Design review of a nanobody against ribosomal protein bL25

The starting design is a 120-residue nanobody modelled against the L25 domain-containing large ribosomal subunit protein bL25, from an unclassified member of the Cyanobacteriota. All structures here are computed, and every effect on binding is judged from those models, not measured.

Target sequence: MAAPTAQEISNKLEMFERDTTITPRKIRSIGLIPATIYGKHFEPMSIQVNAHDFQLMLQRGIRNFELNGCGKTIEAKVHQLQKVSTKEQVLHAEFLVTGK

Starting nanobody: EVQLVESGGGLVQPGGSLRLSCTTSTSISSFSYFGWYRQAPGKQRELVASIFDDGATYYADSMKGRFTISRDNARNTVFLEMNNLTTEDTAVYYCNATRLDSSGRYLEYWGQGTQVTVSS

Residues are numbered sequentially along each chain, with no antibody numbering scheme. The nanobody's CDR3 lies along the target strand from A6 to I9, where binder Y106 and E108 form backbone hydrogen bonds with I9 and Q7, respectively. Y106 also lies against target I9, N11, I62 and N64, and hydrogen bonds to the backbone of R63 and N64 and to the N64 side chain. E108 touches I9 and forms a salt bridge with target R60. Binder R105 and L107 rest on target E8, and Y109 on A6.

The rest of the interface covers the end of a target helix and nearby loops. Y33 in CDR1 meets target Q59, R60 and G61, and framework L47 meets Q59. In CDR2, F52 touches target G61 and R63, and Y58 reaches E88.

Variant 1. Y106V, in CDR3, makes the starting design a much weaker predicted binder. The tyrosine filled the space beside target I9, N11, I62 and N64, and with valine the model finds no reliable placement for the nanobody. Valine is hydrophobic but short and has no hydroxyl, so it probably cannot replace the ring's reach or its polar bonding.

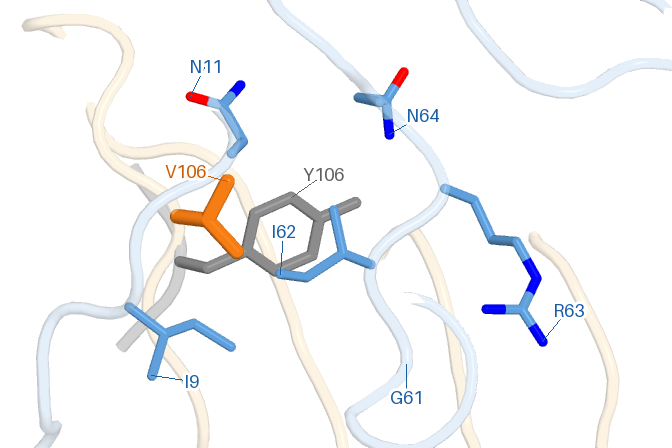
Y106V beside target I9, N11, I62 and N64, with the old side chain gray, the new one orange and target residues blue. Each close-up shows one of several predicted models, with close polar atoms joined by dashes; only those that persist from model to model count as bonds in the text.

Variant 2. Introduced together into CDR3, L100W and E108V severely impair predicted binding. L100 only grazed target N64, while E108 paired with the Q7 backbone and the charge of R60. The variant has no dependable pose. Tryptophan adds bulk and valine removes the salt bridge, but their effects cannot be separated.

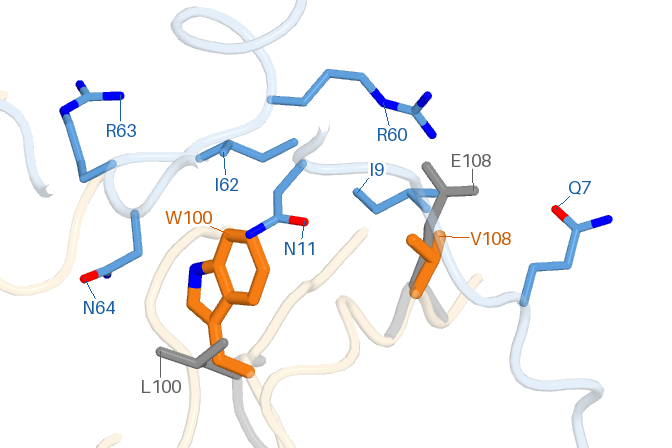
L100W and E108V laid onto the earlier pose, near target Q7, I9, R60 and N64.

Variant 3. With Y33N in CDR1, the modelled association seems to hold. The tyrosine lay across target Q59, R60 and G61. Asparagine still touches R60 and G61 and hydrogen bonds to the R60 backbone, while binder S50 gains a bond to the Q59 backbone. These polar contacts may offset the lost ring. With no clear gain, the starting design remains the best so far.

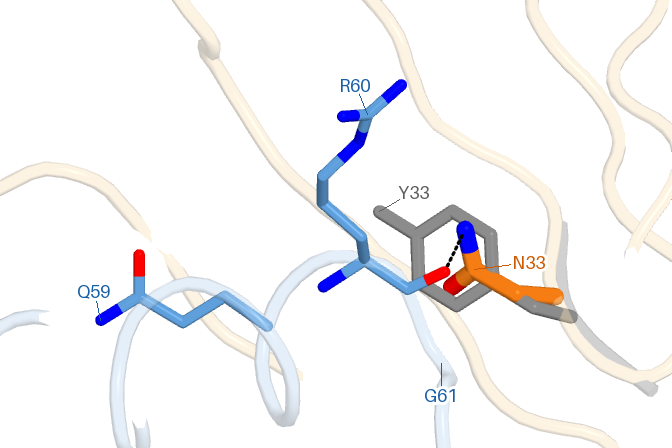
Y33N beside target Q59, R60 and G61.

Variant 4. The Y106D variant is predicted to bind far more weakly than the starting design. The tyrosine's contacts around target I9 and I62 give way to a complex that cannot be modelled with confidence. Aspartate can accept hydrogen bonds, but it is short and charged, a likely mismatch for these hydrophobic neighbours.

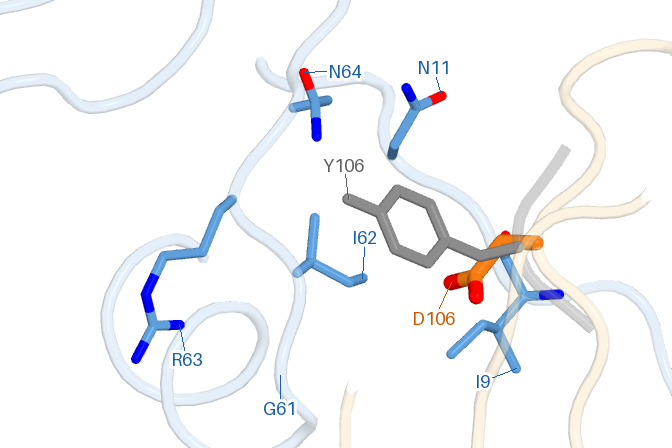
Y106D laid onto the earlier pose, among target I9, N11, I62 and N64.

Variant 5. Combining F52Y in CDR2 with Y106K sharply impairs predicted binding. F52 lay against target G61 and R63, next to the site holding Y106, and the new pair yields no trustworthy placement. Replacing a flat ring with flexible, charged lysine is the likelier cause, given the single swaps at 106. The effect of the added hydroxyl at 52 is unknown.

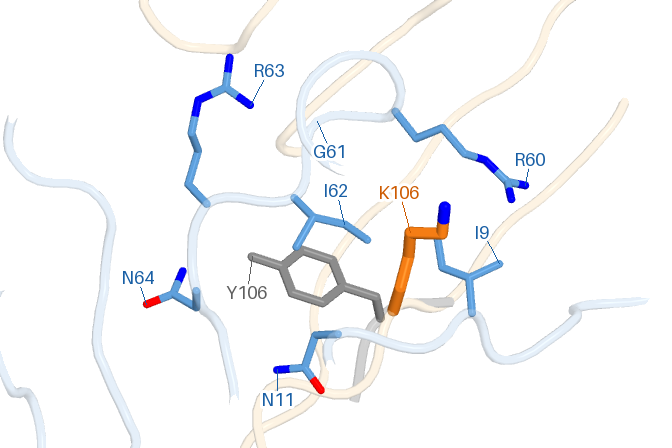
Y106K laid onto the earlier pose, among target I9, N11, I62, R63 and N64.

Variant 6. With Y58R in CDR2 and E108R in CDR3, predicted binding seems to stay level. R58 touches target E88 as the tyrosine did. R108 keeps the backbone bond to target Q7 and the contact with I9, but puts a positive charge near R60 where the salt bridge was. Binder S32 gains a bond to the G61 backbone, and Y106 loses its bond to the N64 side chain. The salt bridge looks dispensable, although the other changes could be compensating. Neither swap is kept.

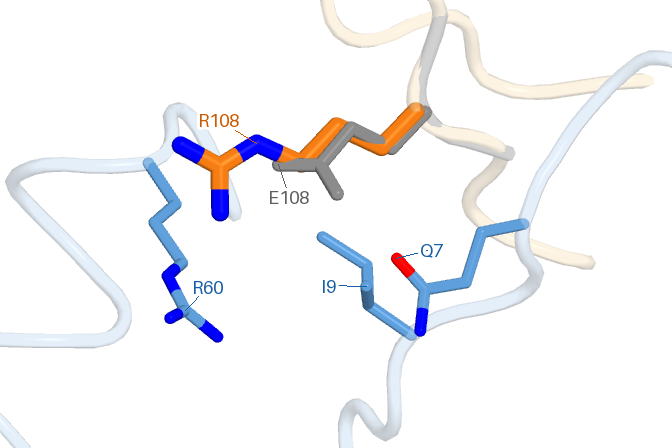
E108R beside target Q7, I9 and R60.

Variant 7. Y33E with Y106D gives a far weaker predicted binder. Acids replace the rings that covered target Q59 to G61 and the site between I9 and N64, and no convincing pose emerges. Y106D did this by itself, so the result says little about glutamate at 33.

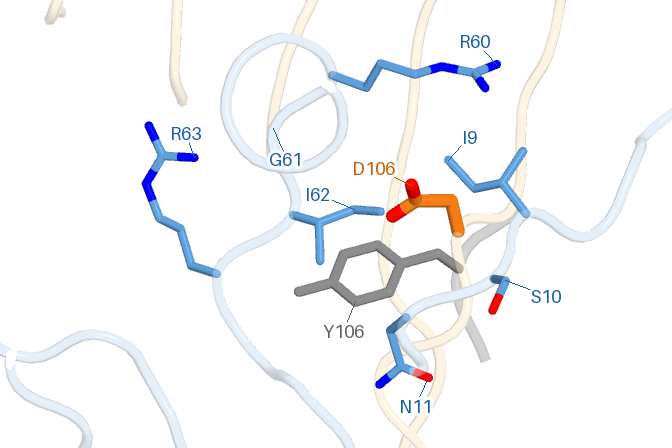
Y106D laid onto the earlier pose, near target I9, N11, I62 and R63.

Variant 8. Introducing G104N and Y106T into CDR3 greatly reduces predicted binding. G104 only brushed target N11, whereas Y106 was closely surrounded, and the variant's placement is uncertain. Threonine offers a hydroxyl, but probably on too short a side chain to stand in for tyrosine. Losing glycine may also constrain the loop.

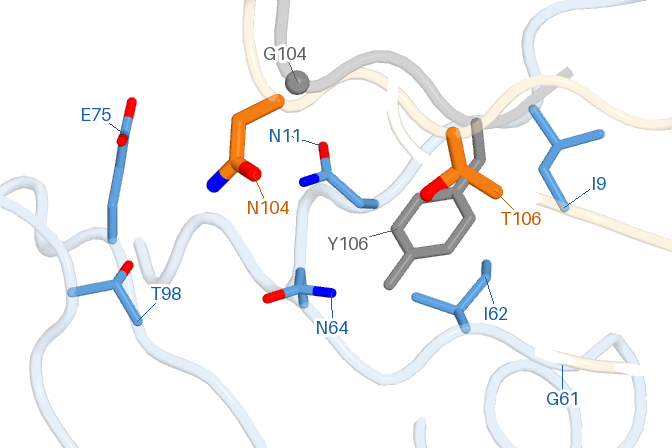
G104N and Y106T, with target I9, N11, I62 and N64.

Variant 9. With L107I in CDR3, the computed association seems unchanged. Leucine rested on target E8, and isoleucine touches both E8 and A6. Either hydrophobic shape appears to suit this position along the strand, and the swap is not carried forward.

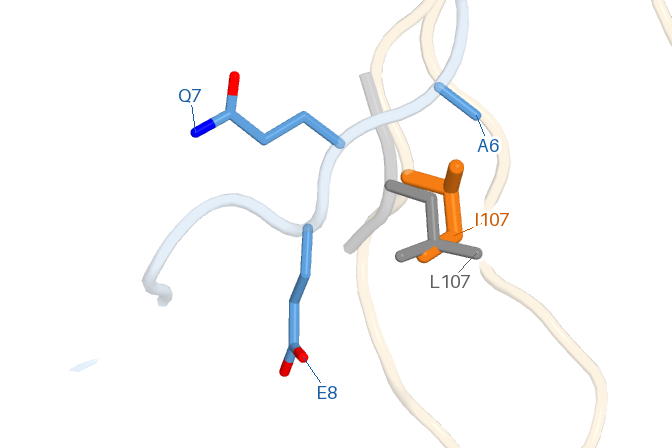
L107I beside target A6, Q7 and E8.

Variant 10. S32V and Y33N, both in CDR1, make a stronger predicted binder. Serine barely reached target G61, and valine now sits against it. N33 gives up the ring's broad coverage, touching R60 and hydrogen bonding to the Q59 backbone. Y106 again loses its bond to the N64 side chain. Since Y33N alone was neutral, valine probably contributes by covering the backbone that a glycine leaves exposed, though it may need the smaller neighbour to do so. Both swaps are kept in what is now the best design so far.

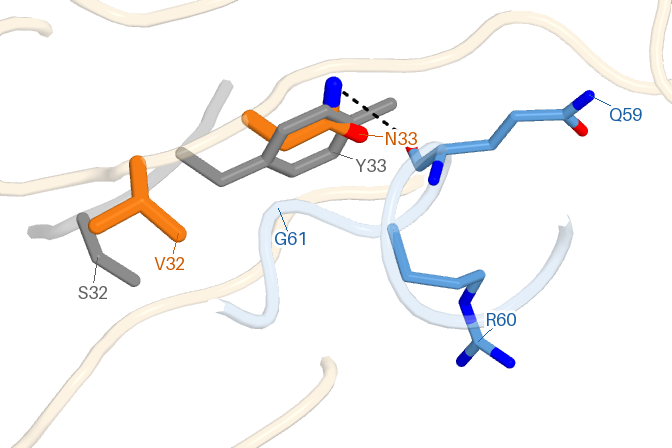
S32V and Y33N beside target Q59, R60 and G61.

Variant 11. Added to that design, L100F and Y106L badly impair predicted binding. The nanobody leaves the site where L100 skimmed target N64 and Y106 met I9 and I62. In a different pose, F100 lies on target R25, R28 and S29, and L106 on S29. This suggests that hydrophobic character at 106 is not enough to hold the original site, though L100F may share in the shift.

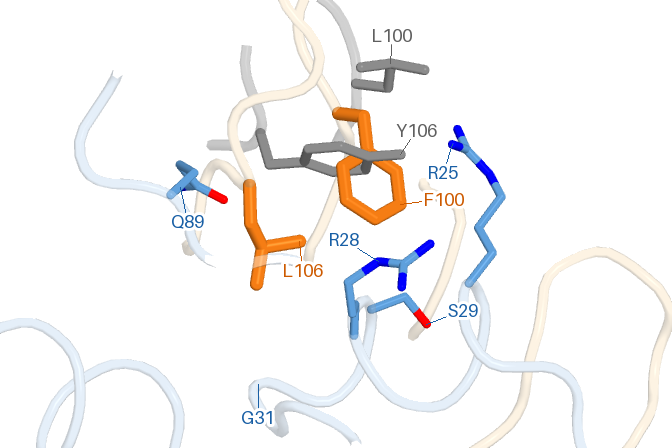
L100F and Y106L with the two binders superimposed, near target R25, R28 and S29.

Variant 12. With F52L and Y106K, the modelled association seems to deteriorate drastically. In the best design so far, F52 covers target Q59 and G61, and Y106 sits in its original site. Without the two rings, no reliable pose is found. Y106K now appears in two such variants with different partners, which casts suspicion on the lysine and leaves F52L unresolved.

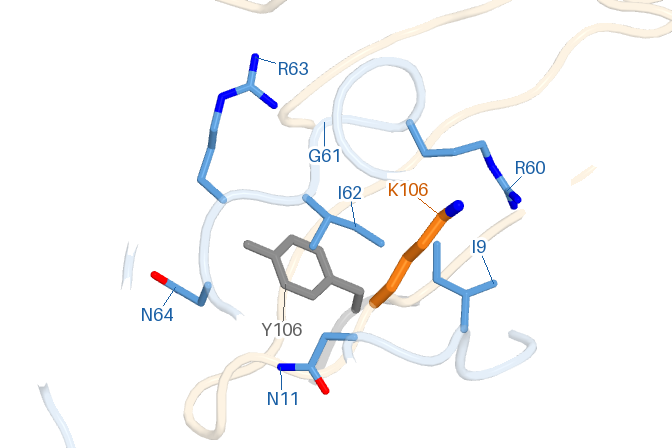
Y106K laid onto the earlier pose, with target I9, N11, I62 and N64.

Variant 13. G104S, in CDR3, gives a weaker predicted binder than the best design so far. Neither glycine nor serine makes a lasting contact with the target, so contacts do not explain the loss. Glycine may allow a backbone turn that positions binder Y106.

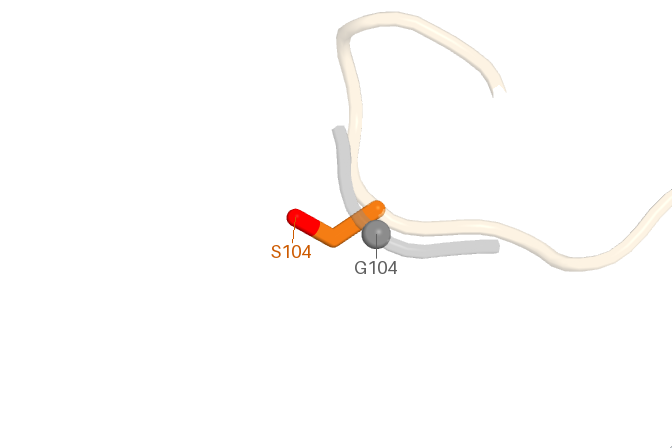
G104S, with no target residue close enough to be drawn.

Variant 14. When introduced into CDR3, L100E strongly impairs predicted binding. Leucine made only slight contact with target N64. Glutamate hydrogen bonds to it, and Y106 regains its own bond to the N64 side chain. These gains do not account for the result. One possibility is that leucine helps support the loop in a way a charged side chain cannot.

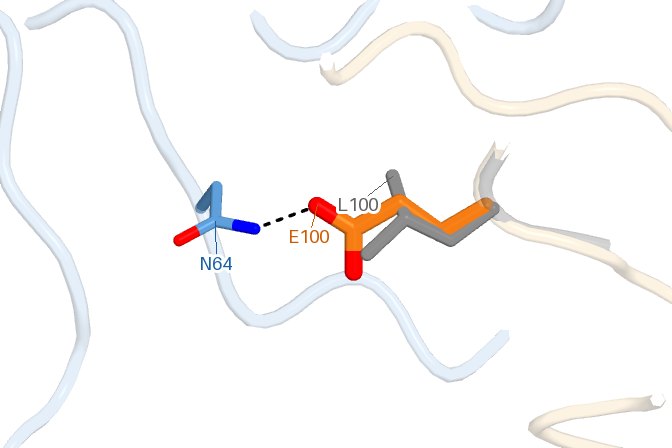
L100E beside target N64.

Variant 15. With S50R and Y58K in CDR2, the predicted association seems to fall off steeply. S50 was at the edge of contact with target Q59, and Y58 lay on Q59 and E88. The variant cannot be placed with confidence. Two long, positive side chains may crowd this area or be repelled by target R60, but neither swap is isolated.

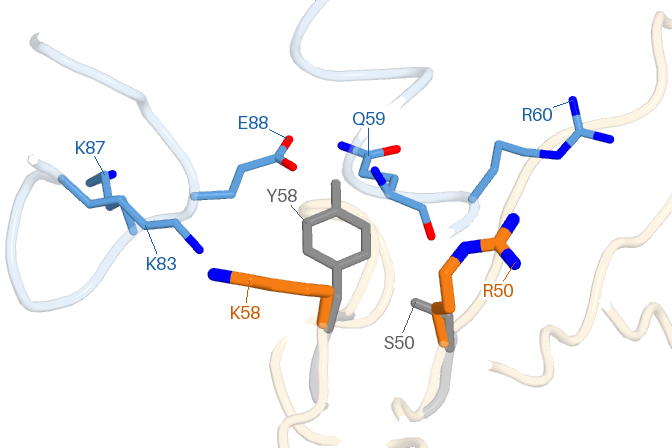
S50R and Y58K laid onto the earlier pose, near target Q59, R60, K87 and E88.

Variant 16. T98I, in CDR3, makes a stronger predicted binder. Threonine hydrogen bonded to the backbone of target R60, whereas isoleucine nestles against both I9 and R60. Binder N33 also loses its bond to the Q59 backbone. The gain despite these losses suggests that nonpolar contact with I9, and perhaps the aliphatic part of R60, is worth more here. T98I joins S32V and Y33N in the best design so far.

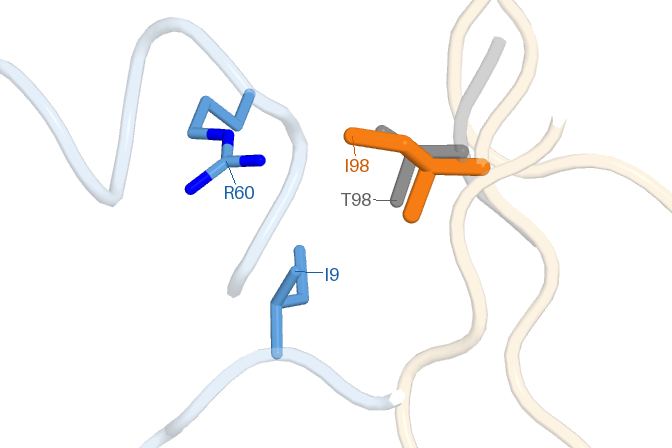
T98I beside target I9 and R60.

Variant 17. Introduced into the design carrying I98, L100E greatly lowers predicted binding. Glutamate again turns a glancing contact with target N64 into a hydrogen bond, and binder R105 gains a salt bridge with target E8. The contacts once more fail to explain the loss, but seeing it in two backgrounds strengthens the case against glutamate here.

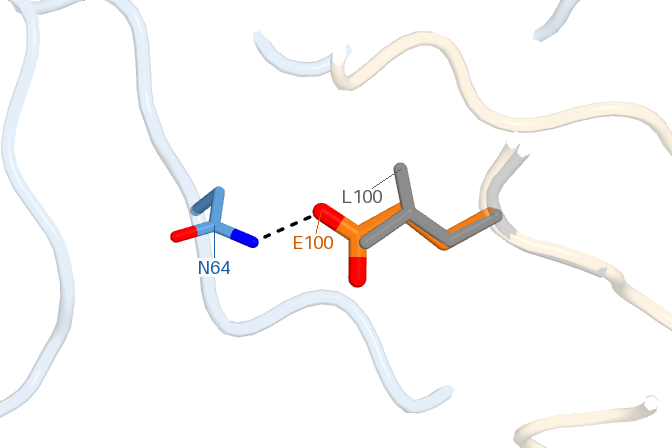
L100E with target N64.

The best design overall is variant 16, carrying S32V, Y33N and T98I. It is predicted to bind far better than the start, although confidence in its modelled interface is only moderate. It keeps the CDR3 pairing with the target strand, and framework Q112 also touches target M1 and hydrogen bonds to the A2 backbone.

Final nanobody: EVQLVESGGGLVQPGGSLRLSCTTSTSISSFVNFGWYRQAPGKQRELVASIFDDGATYYADSMKGRFTISRDNARNTVFLEMNNLTTEDTAVYYCNAIRLDSSGRYLEYWGQGTQVTVSS

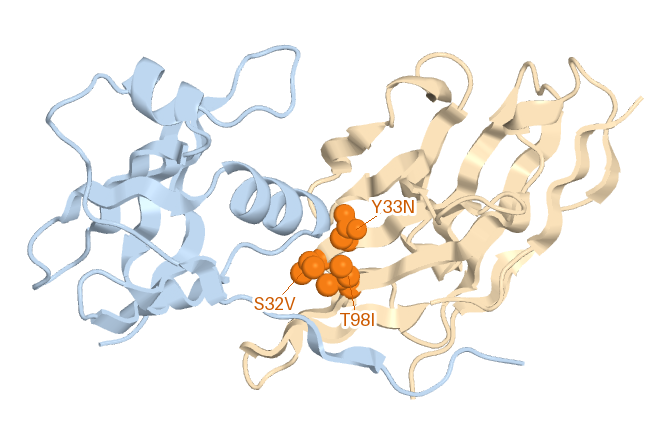
The whole final complex, with the target pale blue, the binder pale orange and the side chains that differ from the start as orange spheres.

For this target, the predictions favor a CDR3 backbone paired with Q7 and I9, and a tyrosine at binder position 106 filling the site formed by I9, N11, I62 and N64. Every variant lacking that tyrosine fares far worse, though no other aromatic residue was tried. They also favor nonpolar side chains nearby: isoleucine at 98 against target I9 and R60, and valine at 32 against G61, paired with asparagine at 33. Binder position 107 accepts leucine or isoleucine, and arginines at 58 and 108 are tolerated together.

The predictions argue for keeping binder G104 and L100, even though they hardly touch the target. They argue against small, aliphatic or charged residues at 106, glutamate at 100, and the pairs S50R with Y58K and L100W with E108V. Extra hydrogen bonds are a poor guide here, since both predicted gains come with closer nonpolar packing around target I9, R60 or G61.